A lysine on a helix near the C-terminus marks one side of this site on a bacterial VanZ-like domain-containing protein, and the designed nanobody starts out facing it with a cluster of aspartates. All structures and binding effects here are computed, and none has been measured.

Target: MCHNVLMNKIVLWFLTLSWASLTFYLTTIPNFHPSNDTFVSWLLSNGGHFFFFGVIAILIPVKKYYAISLTSLYGLAIEFIQRGIPGRSFGLSDWALDTLGAITFLFLLKKLQSKP

Starting nanobody: QVKLEESGGGLVQAGGSLRLSCAASERLEYDYNMAWFRQAPGAEREFVAVIDDDGTRTYYADSVKGRFTISRDNAKVTVYLQMNNLKREDTAVYFCAVRLFKFRLARAEDADYWGQGTQVTVSS

Here is the predicted structure of the unmutated complex.
């Protein structure tokens, strides 16, 4: 039992840091254009914020209010960093999506994890 | 190391009620689900009820649904099982279980911590 708790903690932090690093990489690519199609680019950009930060929030092995706060702060830090990256800018809407993703994913996970 | 201690077990007549409590030795710094399992003589430990980290979602085994109510004290690491309309089939050792993080607690192998158990005996 104690080995399972320690292993789960290590795995969750590894996954969190790996996913956060991927998120950082994707959000800091200069002049990022995931598709030439305007709709697909919009979908990937907005959906990406919601999804990637939602996943961060469910991976972090801390209490849910801390998970939301840390994920939102990480999103805000990325928005400030983007001010210095060509083709990127500070976006309040992107930060709002990061926070909404975190809240939404934790709410959905809660609905799933309670059922045997 | 977290220690779980059950209390409230005993002998009760069929149709009677009993309230079990389980308390942790220390506060947990992670989200956790709490559950009750029971083990009748010669049987495997079976799921009874589970309550999520803030107490808003509960699930029950079909055999106890409508008769048992799980609850938790959000200010403490404590879970309760109110057992009403007890039947002879409910006779078992009742175990408290905890699973940390955001993982499900549905089977005995899912639990991270166990209590030592409390005997519930329902007489006819």
């Amino acid at each position: 039992m104690c080995h399972n708790v320690l292993m789960n903690k290590i795995v969750l932090w590894f996954l969190t840091l790996s996913w956060a690093s991927l998120t950082f990489y994707l959000t800091t690519i200069p002049n990022f254009h995931p598709s030439n199609d305007t709709f697909v680019s919009w979908l990937l950009s907005n959906g990406g914020h919601f999804f990637f930060f939602g996943v961060i929030a469910i991976l972090i092995p801390v209490k849910k209010y801390y998970a939301i706060s840390l994920t939102s702060l990480y999103g805000l830090a990325i928005e400030f960093i983007q001010r210095g990256i060509p083709g990127r800018s500070f976006g309040l809407s992107d930060w709002a999506l990061d926070t909404l993703g975190a809240i939404t994913f934790l709410f959905l996970l809660k609905k799933l994890q309670s059922k045997p | 190391q977290v220690k779980l201690e059950e209390s409230g077990g005993g002998l009760v007549q069929a149709g009677g009620s009993l309230r079990l409590s389980c308390a942790a030795s220390e506060r947990l710094e992670y989200d956790y689900n709490m559950a009750w399992f029971r083990q009748a003589p010669g049987a495997e430990r079976e799921f009874v009820a589970v309550i999520d980290d803030d107490g808003t979602r509960t699930y029950y085994a079909d055999s106890v649904k409508g008769r048992f109510t799980i609850s938790r004290d959000n200010a403490k690491v404590t879970v309760y099982l109110q057992m009403n309309n007890l039947k002879r089939e409910d006779t078992a050792v009742y175990f408290c279980a905890v699973r940390l993080f955001k993982f499900r607690l549905a089977r005995a192998e899912d639990a991270d911590y166990w209590g030592q158990g409390t005997q519930v005996t329902v007489s006819s």

Numbering runs sequentially along each chain, without an antibody scheme. Mutations are always in the nanobody, and each trial builds on the current lead, initially the starting design.

Trial 1. True or false: Arg57→Ser + Phe101→Tyr + Lys102→His would outperform the current lead.

Prediction: False, the two roughly tie, and the lead stays. In CDR3, Tyr101 leaves the target's N-terminal helix but hydrogen-bonds to its Pro61 backbone. His102 bonds to the backbone of target Ile58 instead of Ile60 and Val62. In CDR2, Ser57 gives up arginine's packing on target Lys110. Gains and losses may cancel.

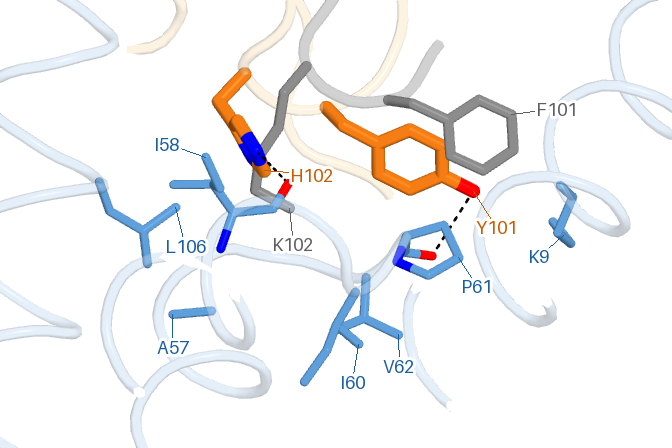
Lys102→His and Phe101→Tyr near target Ile58, Pro61 and Val62, with old side chains gray, new ones orange and target residues blue. Throughout, dashed lines are the polar contacts of just the one model drawn; a bond that most other predictions lack is treated as absent in the text.

Trial 2. Which way does binding move with Phe101→Arg + Phe103→Gln + Asp112→Gln?

Prediction: Sharply downward, with no reliable pose. The original CDR3 residues covered target Val5, Asn8, Lys9, Leu12 and Pro61. Polar replacements plausibly suit this largely hydrophobic patch poorly, though no single mutation can be blamed.

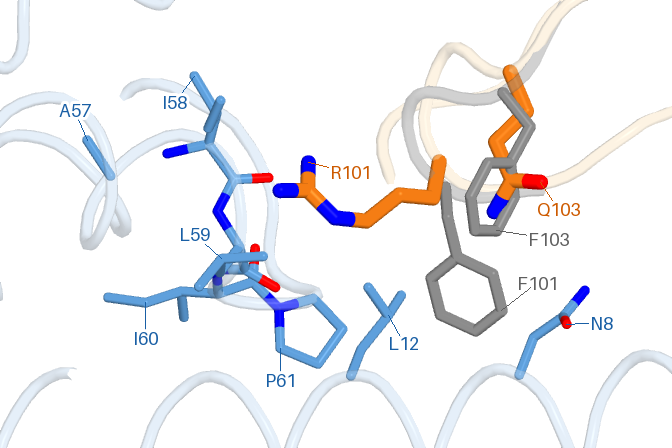
Phe101→Arg and Phe103→Gln laid onto the earlier pose, near target Asn8, Leu12 and Pro61.

Trial 3. Weaker or stronger: the nanobody with Lys102→Arg?

Prediction: Stronger, and it becomes the lead. Lysine already hydrogen-bonded to the backbone of target Ile60 and Val62. Arginine keeps those bonds, adds the Ile58 backbone, and bonds through its own backbone to target Gln113. Its broad guanidinium group probably reaches several carbonyls more readily than lysine's amine does.

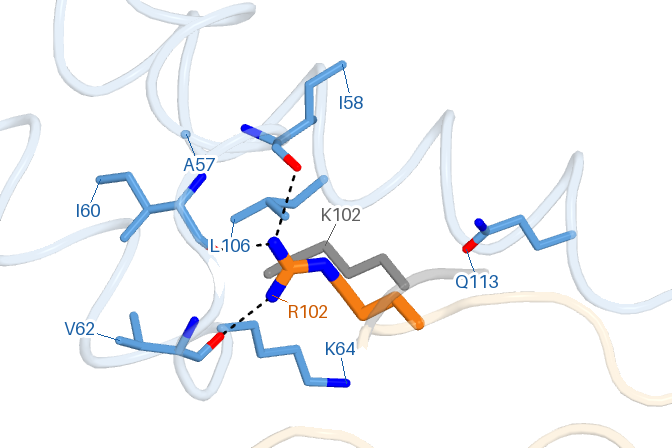
Lys102→Arg with target Ile58, Ile60, Val62 and Gln113.

Trial 4. I need a binder at least as good as the current lead. Does Val50→Ile + Phe101→Arg + Asp112→Glu clear that bar?

Prediction: No, it falls far short and yields no dependable pose. Val50 in CDR2 only grazed target Pro116, and Asp112 rested on target Val5. Those mutations are conservative, so suspicion falls on Arg101, which puts positive charge where phenylalanine lay against target Lys9.

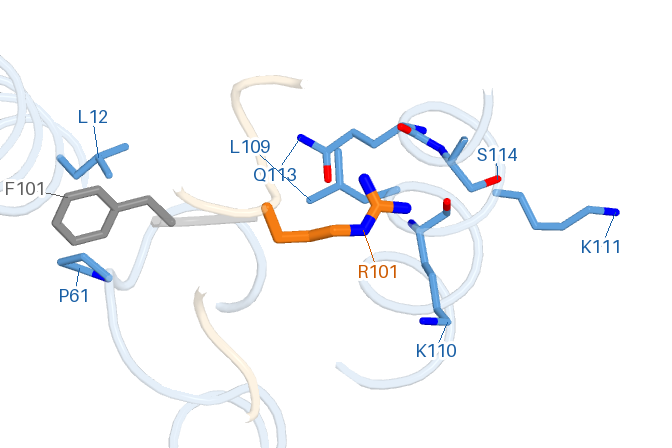
Phe101→Arg laid onto the earlier pose, with target Leu12, Pro61 and Lys110.

Trial 5. True or false: Tyr59→Trp + Tyr113→Met would beat the current lead.

Prediction: False, it underperforms. Trp59 in CDR2 spreads over the target's C-terminal end but loses tyrosine's hydrogen bond to Ser114. Met113 in CDR3 shifts from target Val5 to Met1. The extra bulk at 59 apparently does not repay these losses.

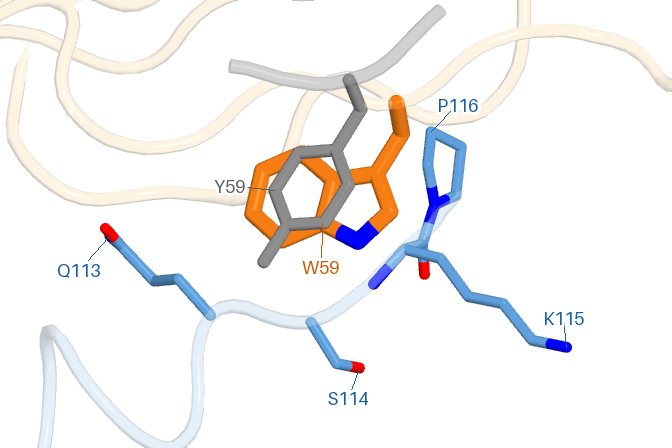
Tyr59→Trp with target Gln113, Ser114, Lys115 and Pro116.

Trial 6. In which direction does Glu29→Asp + Tyr59→Lys shift binding?

Prediction: Upward, and both mutations carry forward. Position 29 in CDR1 only brushes target Lys63 before and after. Lys59 retains packing on target Lys115 while dropping Ser114 and Pro116. These contacts do not explain the gain.

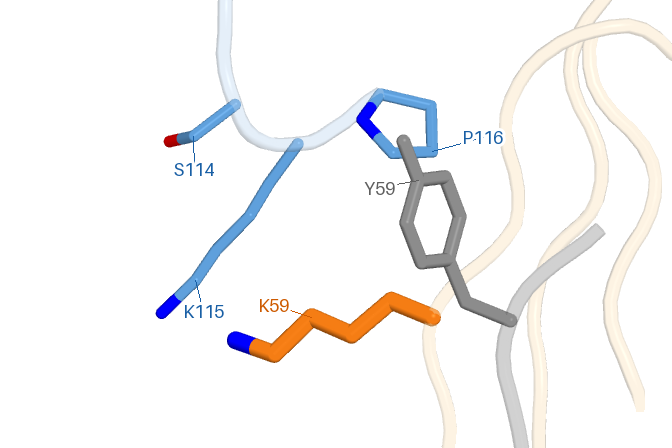
Tyr59→Lys with target Ser114, Lys115 and Pro116.

Trial 7. Weaker or stronger: Arg57→Asn + Asp112→Gly?

Prediction: Much weaker. Arg57 lay against target Lys110 and Pro116 and bonded to the Lys115 backbone, whereas the shorter asparagine rests on Ser114. Gly112 scarcely reaches target Val5, and Asp54 loses its salt bridge to target Lys64. Either mutation could be responsible.

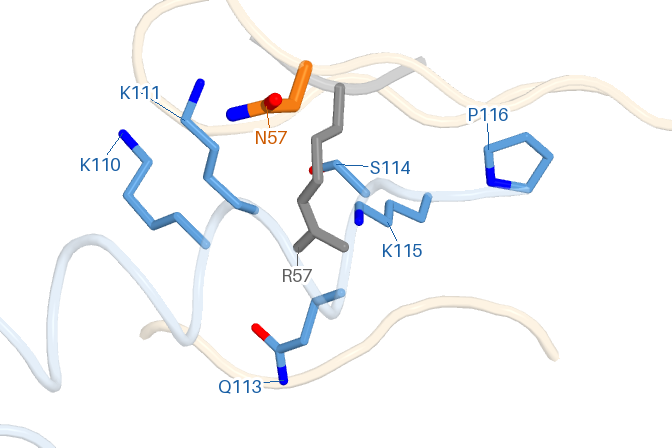
Arg57→Asn with target Lys110, Ser114, Lys115 and Pro116.

Trial 8. Does Arg99→Gln + Phe101→Glu at least match the current lead?

Prediction: No, it falls well below. Glu101 abandons phenylalanine's patch for a salt bridge with target Lys110, while position 99 in CDR3 moves from skimming target Asn8 to skimming Pro116. This suggests a rearranged pose that the new ion pair cannot pay for.

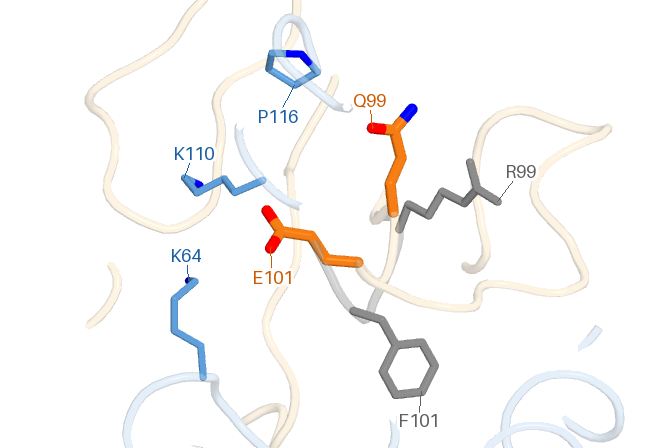
Phe101→Glu and Arg99→Gln with target Lys64, Lys110 and Pro116, the old binder laid onto the new pose.

Trial 9. True or false: Asp52→Ile + Thr56→Arg + Arg102→Leu would outperform the current lead.

Prediction: False, it does far worse. In CDR2, Ile52 exchanges a salt bridge with target Lys110 for packing, and Arg56 finds no stable partner. Leu102 packs on target Leu109 and Lys110, but its side chain cannot donate arginine's hydrogen bonds. Hydrophobic contact seems a poor substitute for these polar anchors.

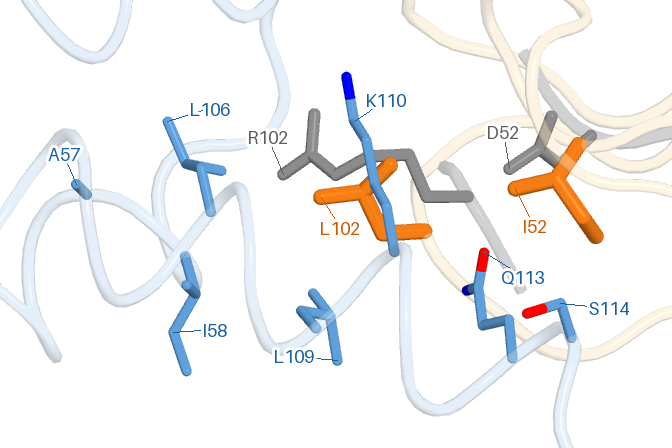
Arg102→Leu and Asp52→Ile with target Ile58, Leu109, Lys110 and Gln113.

Trial 10. Which way does Val50→Thr + Leu105→Tyr + Tyr113→Ser move binding?

Prediction: Steeply downward, leaving the pose uncertain. Val50 packed on target Pro116, Leu105 in CDR3 grazed it, and Tyr113 packed on target Cys2. Weakened packing at both ends of the target chain is one possible cause.

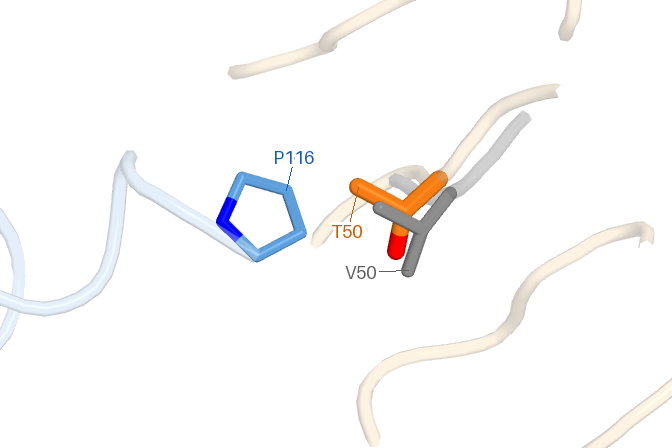
Val50→Thr with target Pro116.

Trial 11. Weaker or stronger: Leu28→Phe + Arg57→Asn + Phe101→Gly?

Prediction: Stronger, so all three enter the lead. Phe28 in CDR1 loses a backbone hydrogen bond to target Lys63, Asn57 again settles on target Ser114, and Gly101 makes no lasting contact. However, Tyr30 now packs on target Leu12 and Val62, and Asp29 forms a salt bridge with target Lys9. CDR1 may be compensating for the missing ring.

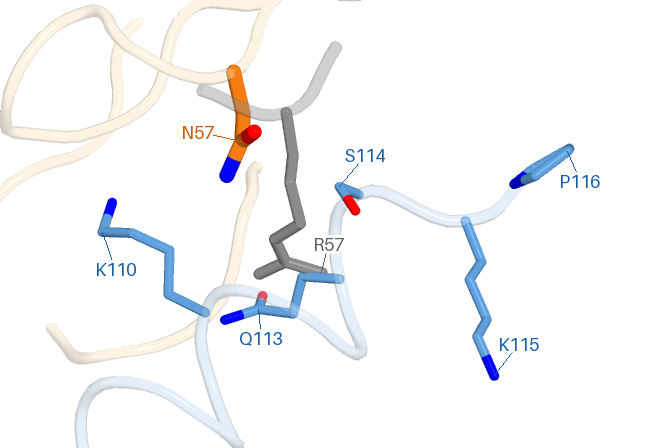
Arg57→Asn with target Lys110, Ser114, Lys115 and Pro116.

Trial 12. Is Arg102→Gly + Tyr113→His at least as good as the current lead?

Prediction: No, it is far worse, and no trustworthy pose emerges. Arg102 bonded to the backbone of target Ala57, Ile58, Ile60 and Val62 and packed on Leu106 and Leu109. Removing that side chain is the likelier cause, though disturbing Tyr113's contact with target Val5 may contribute.

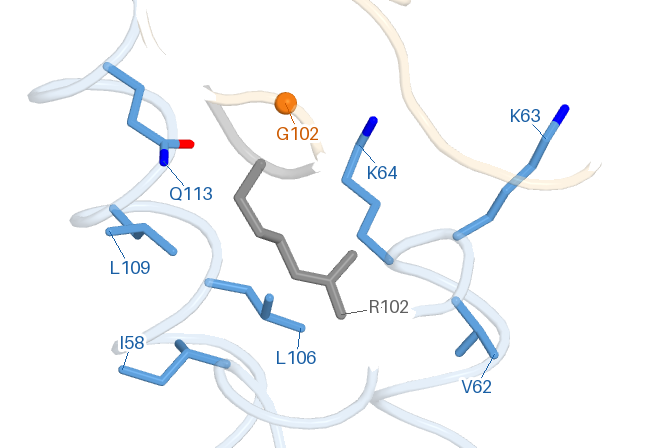
Arg102→Gly with target Ile58, Val62, Leu106 and Leu109.

Trial 13. True or false: Phe28→Leu + Asp29→Glu would beat the current lead.

Prediction: False, it trails by a wide margin. Leu28 regains its backbone bond to target Lys63, but Glu29 loses aspartate's salt bridge to target Lys9. Since the charge is unchanged, side-chain length and loop shape probably matter.

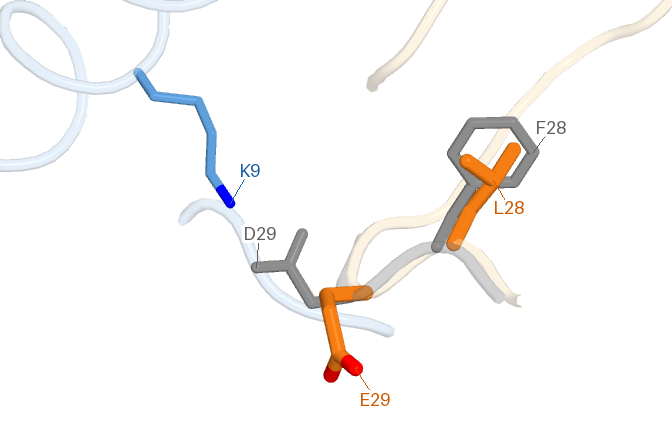
Asp29→Glu and Phe28→Leu with target Lys9.

Trial 14. What direction does binding take with Leu100→Ala + Gly101→Phe?

Prediction: Upward, making this the lead. Phe101 again covers target Val5, Asn8, Lys9, Leu12 and Pro61, and Ala100 packs on Val5, which leucine merely brushed. Tyr30 withdraws, while Phe103 regains target Asn8 and Leu12. The smaller neighbor may help the ring settle while Asp29 keeps its salt bridge.

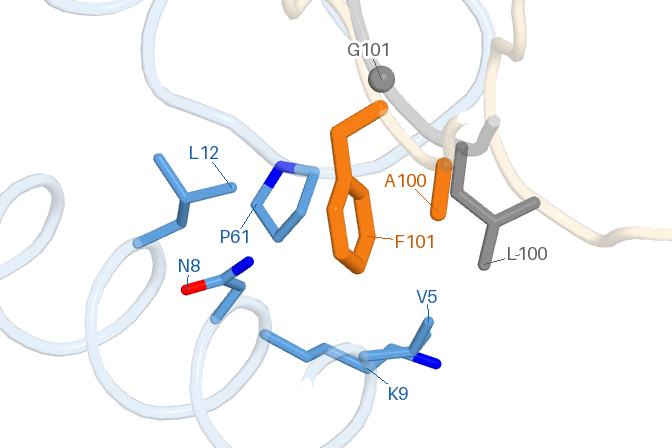
Gly101→Phe and Leu100→Ala with target Val5, Asn8, Lys9, Leu12 and Pro61.

Trial 15. Weaker or stronger: Asp29→Ser + Tyr30→Pro + Phe101→Tyr?

Prediction: Much weaker. Tyr101 preserves the ring's packing and bonds to the target Val5 backbone, and Pro30 sits closer than tyrosine to target Val62 and Lys63. But Ser29 loses the salt bridge to target Lys9, and Asp53 loses its bridge to target Lys110. These lost ion pairs may outweigh the added contacts.

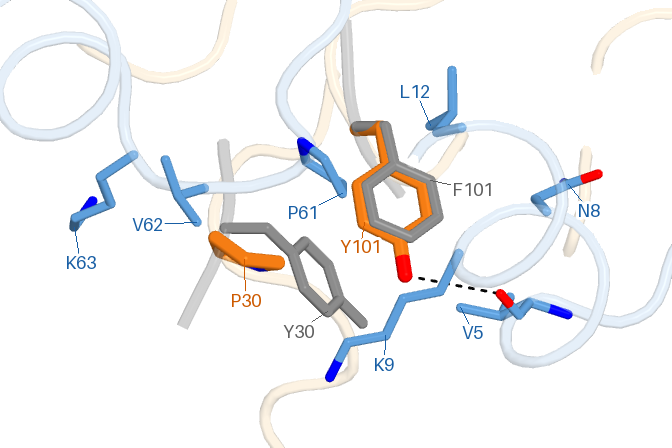
Phe101→Tyr and Tyr30→Pro with target Val5, Lys9, Val62 and Lys63.

Trial 16. Does Asp54→Tyr + Lys59→Leu at least equal the current lead?

Prediction: Yes, it roughly matches it, and the lead stays. Tyr54 trades salt bridges with target Lys64 and Lys110 for packing on Lys64 and Tyr65. Leu59 keeps target Pro116 and adds Lys115. Here packing may offset the lost charge pairing.

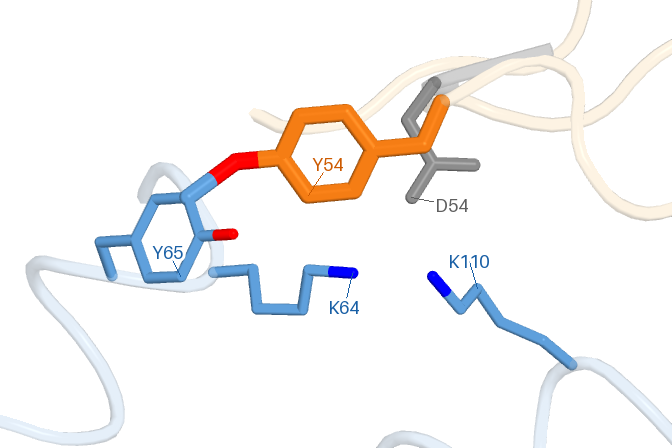
Asp54→Tyr with target Lys64, Tyr65 and Lys110.

The best design overall comes from trial 14 and carries Leu28→Phe + Glu29→Asp + Arg57→Asn + Tyr59→Lys + Leu100→Ala + Lys102→Arg. It is predicted to bind far better than the start, with a confidently modelled interface.

Final nanobody: QVKLEESGGGLVQAGGSLRLSCAASERFDYDYNMAWFRQAPGAEREFVAVIDDDGTNTKYADSVKGRFTISRDNAKVTVYLQMNNLKREDTAVYFCAVRAFRFRLARAEDADYWGQGTQVTVSS

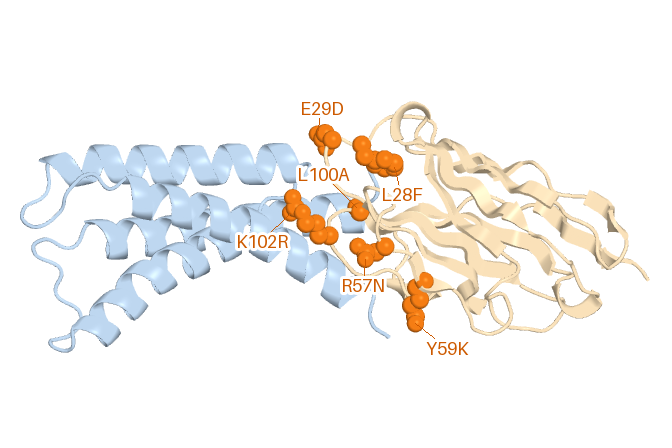
The whole final complex, target pale blue and binder pale orange, with side chains that differ from the start as orange spheres.

For this target, the predictions favor arginine at nanobody position 102, donating hydrogen bonds to the target backbone from Ile58 to Val62. This is the only gain isolated by a single mutation. They favor phenylalanines at 101 and 103, beside a small Ala100, over the target's Val5, Leu12 and Pro61 patch, although glycine at 101 can serve when CDR1 fills in. They also favor acids facing the target's lysines: Asp29, alongside Phe28, for Lys9, and Asp52, Asp53 and Asp54 for Lys64 and Lys110, with Asp54 apparently replaceable.

Judging from combined mutations, the things to avoid are charge at 101, leucine or glycine at 102, loss of Asp29 or Asp52, and replacement of Asp112 or Tyr113 near the target's N-terminus.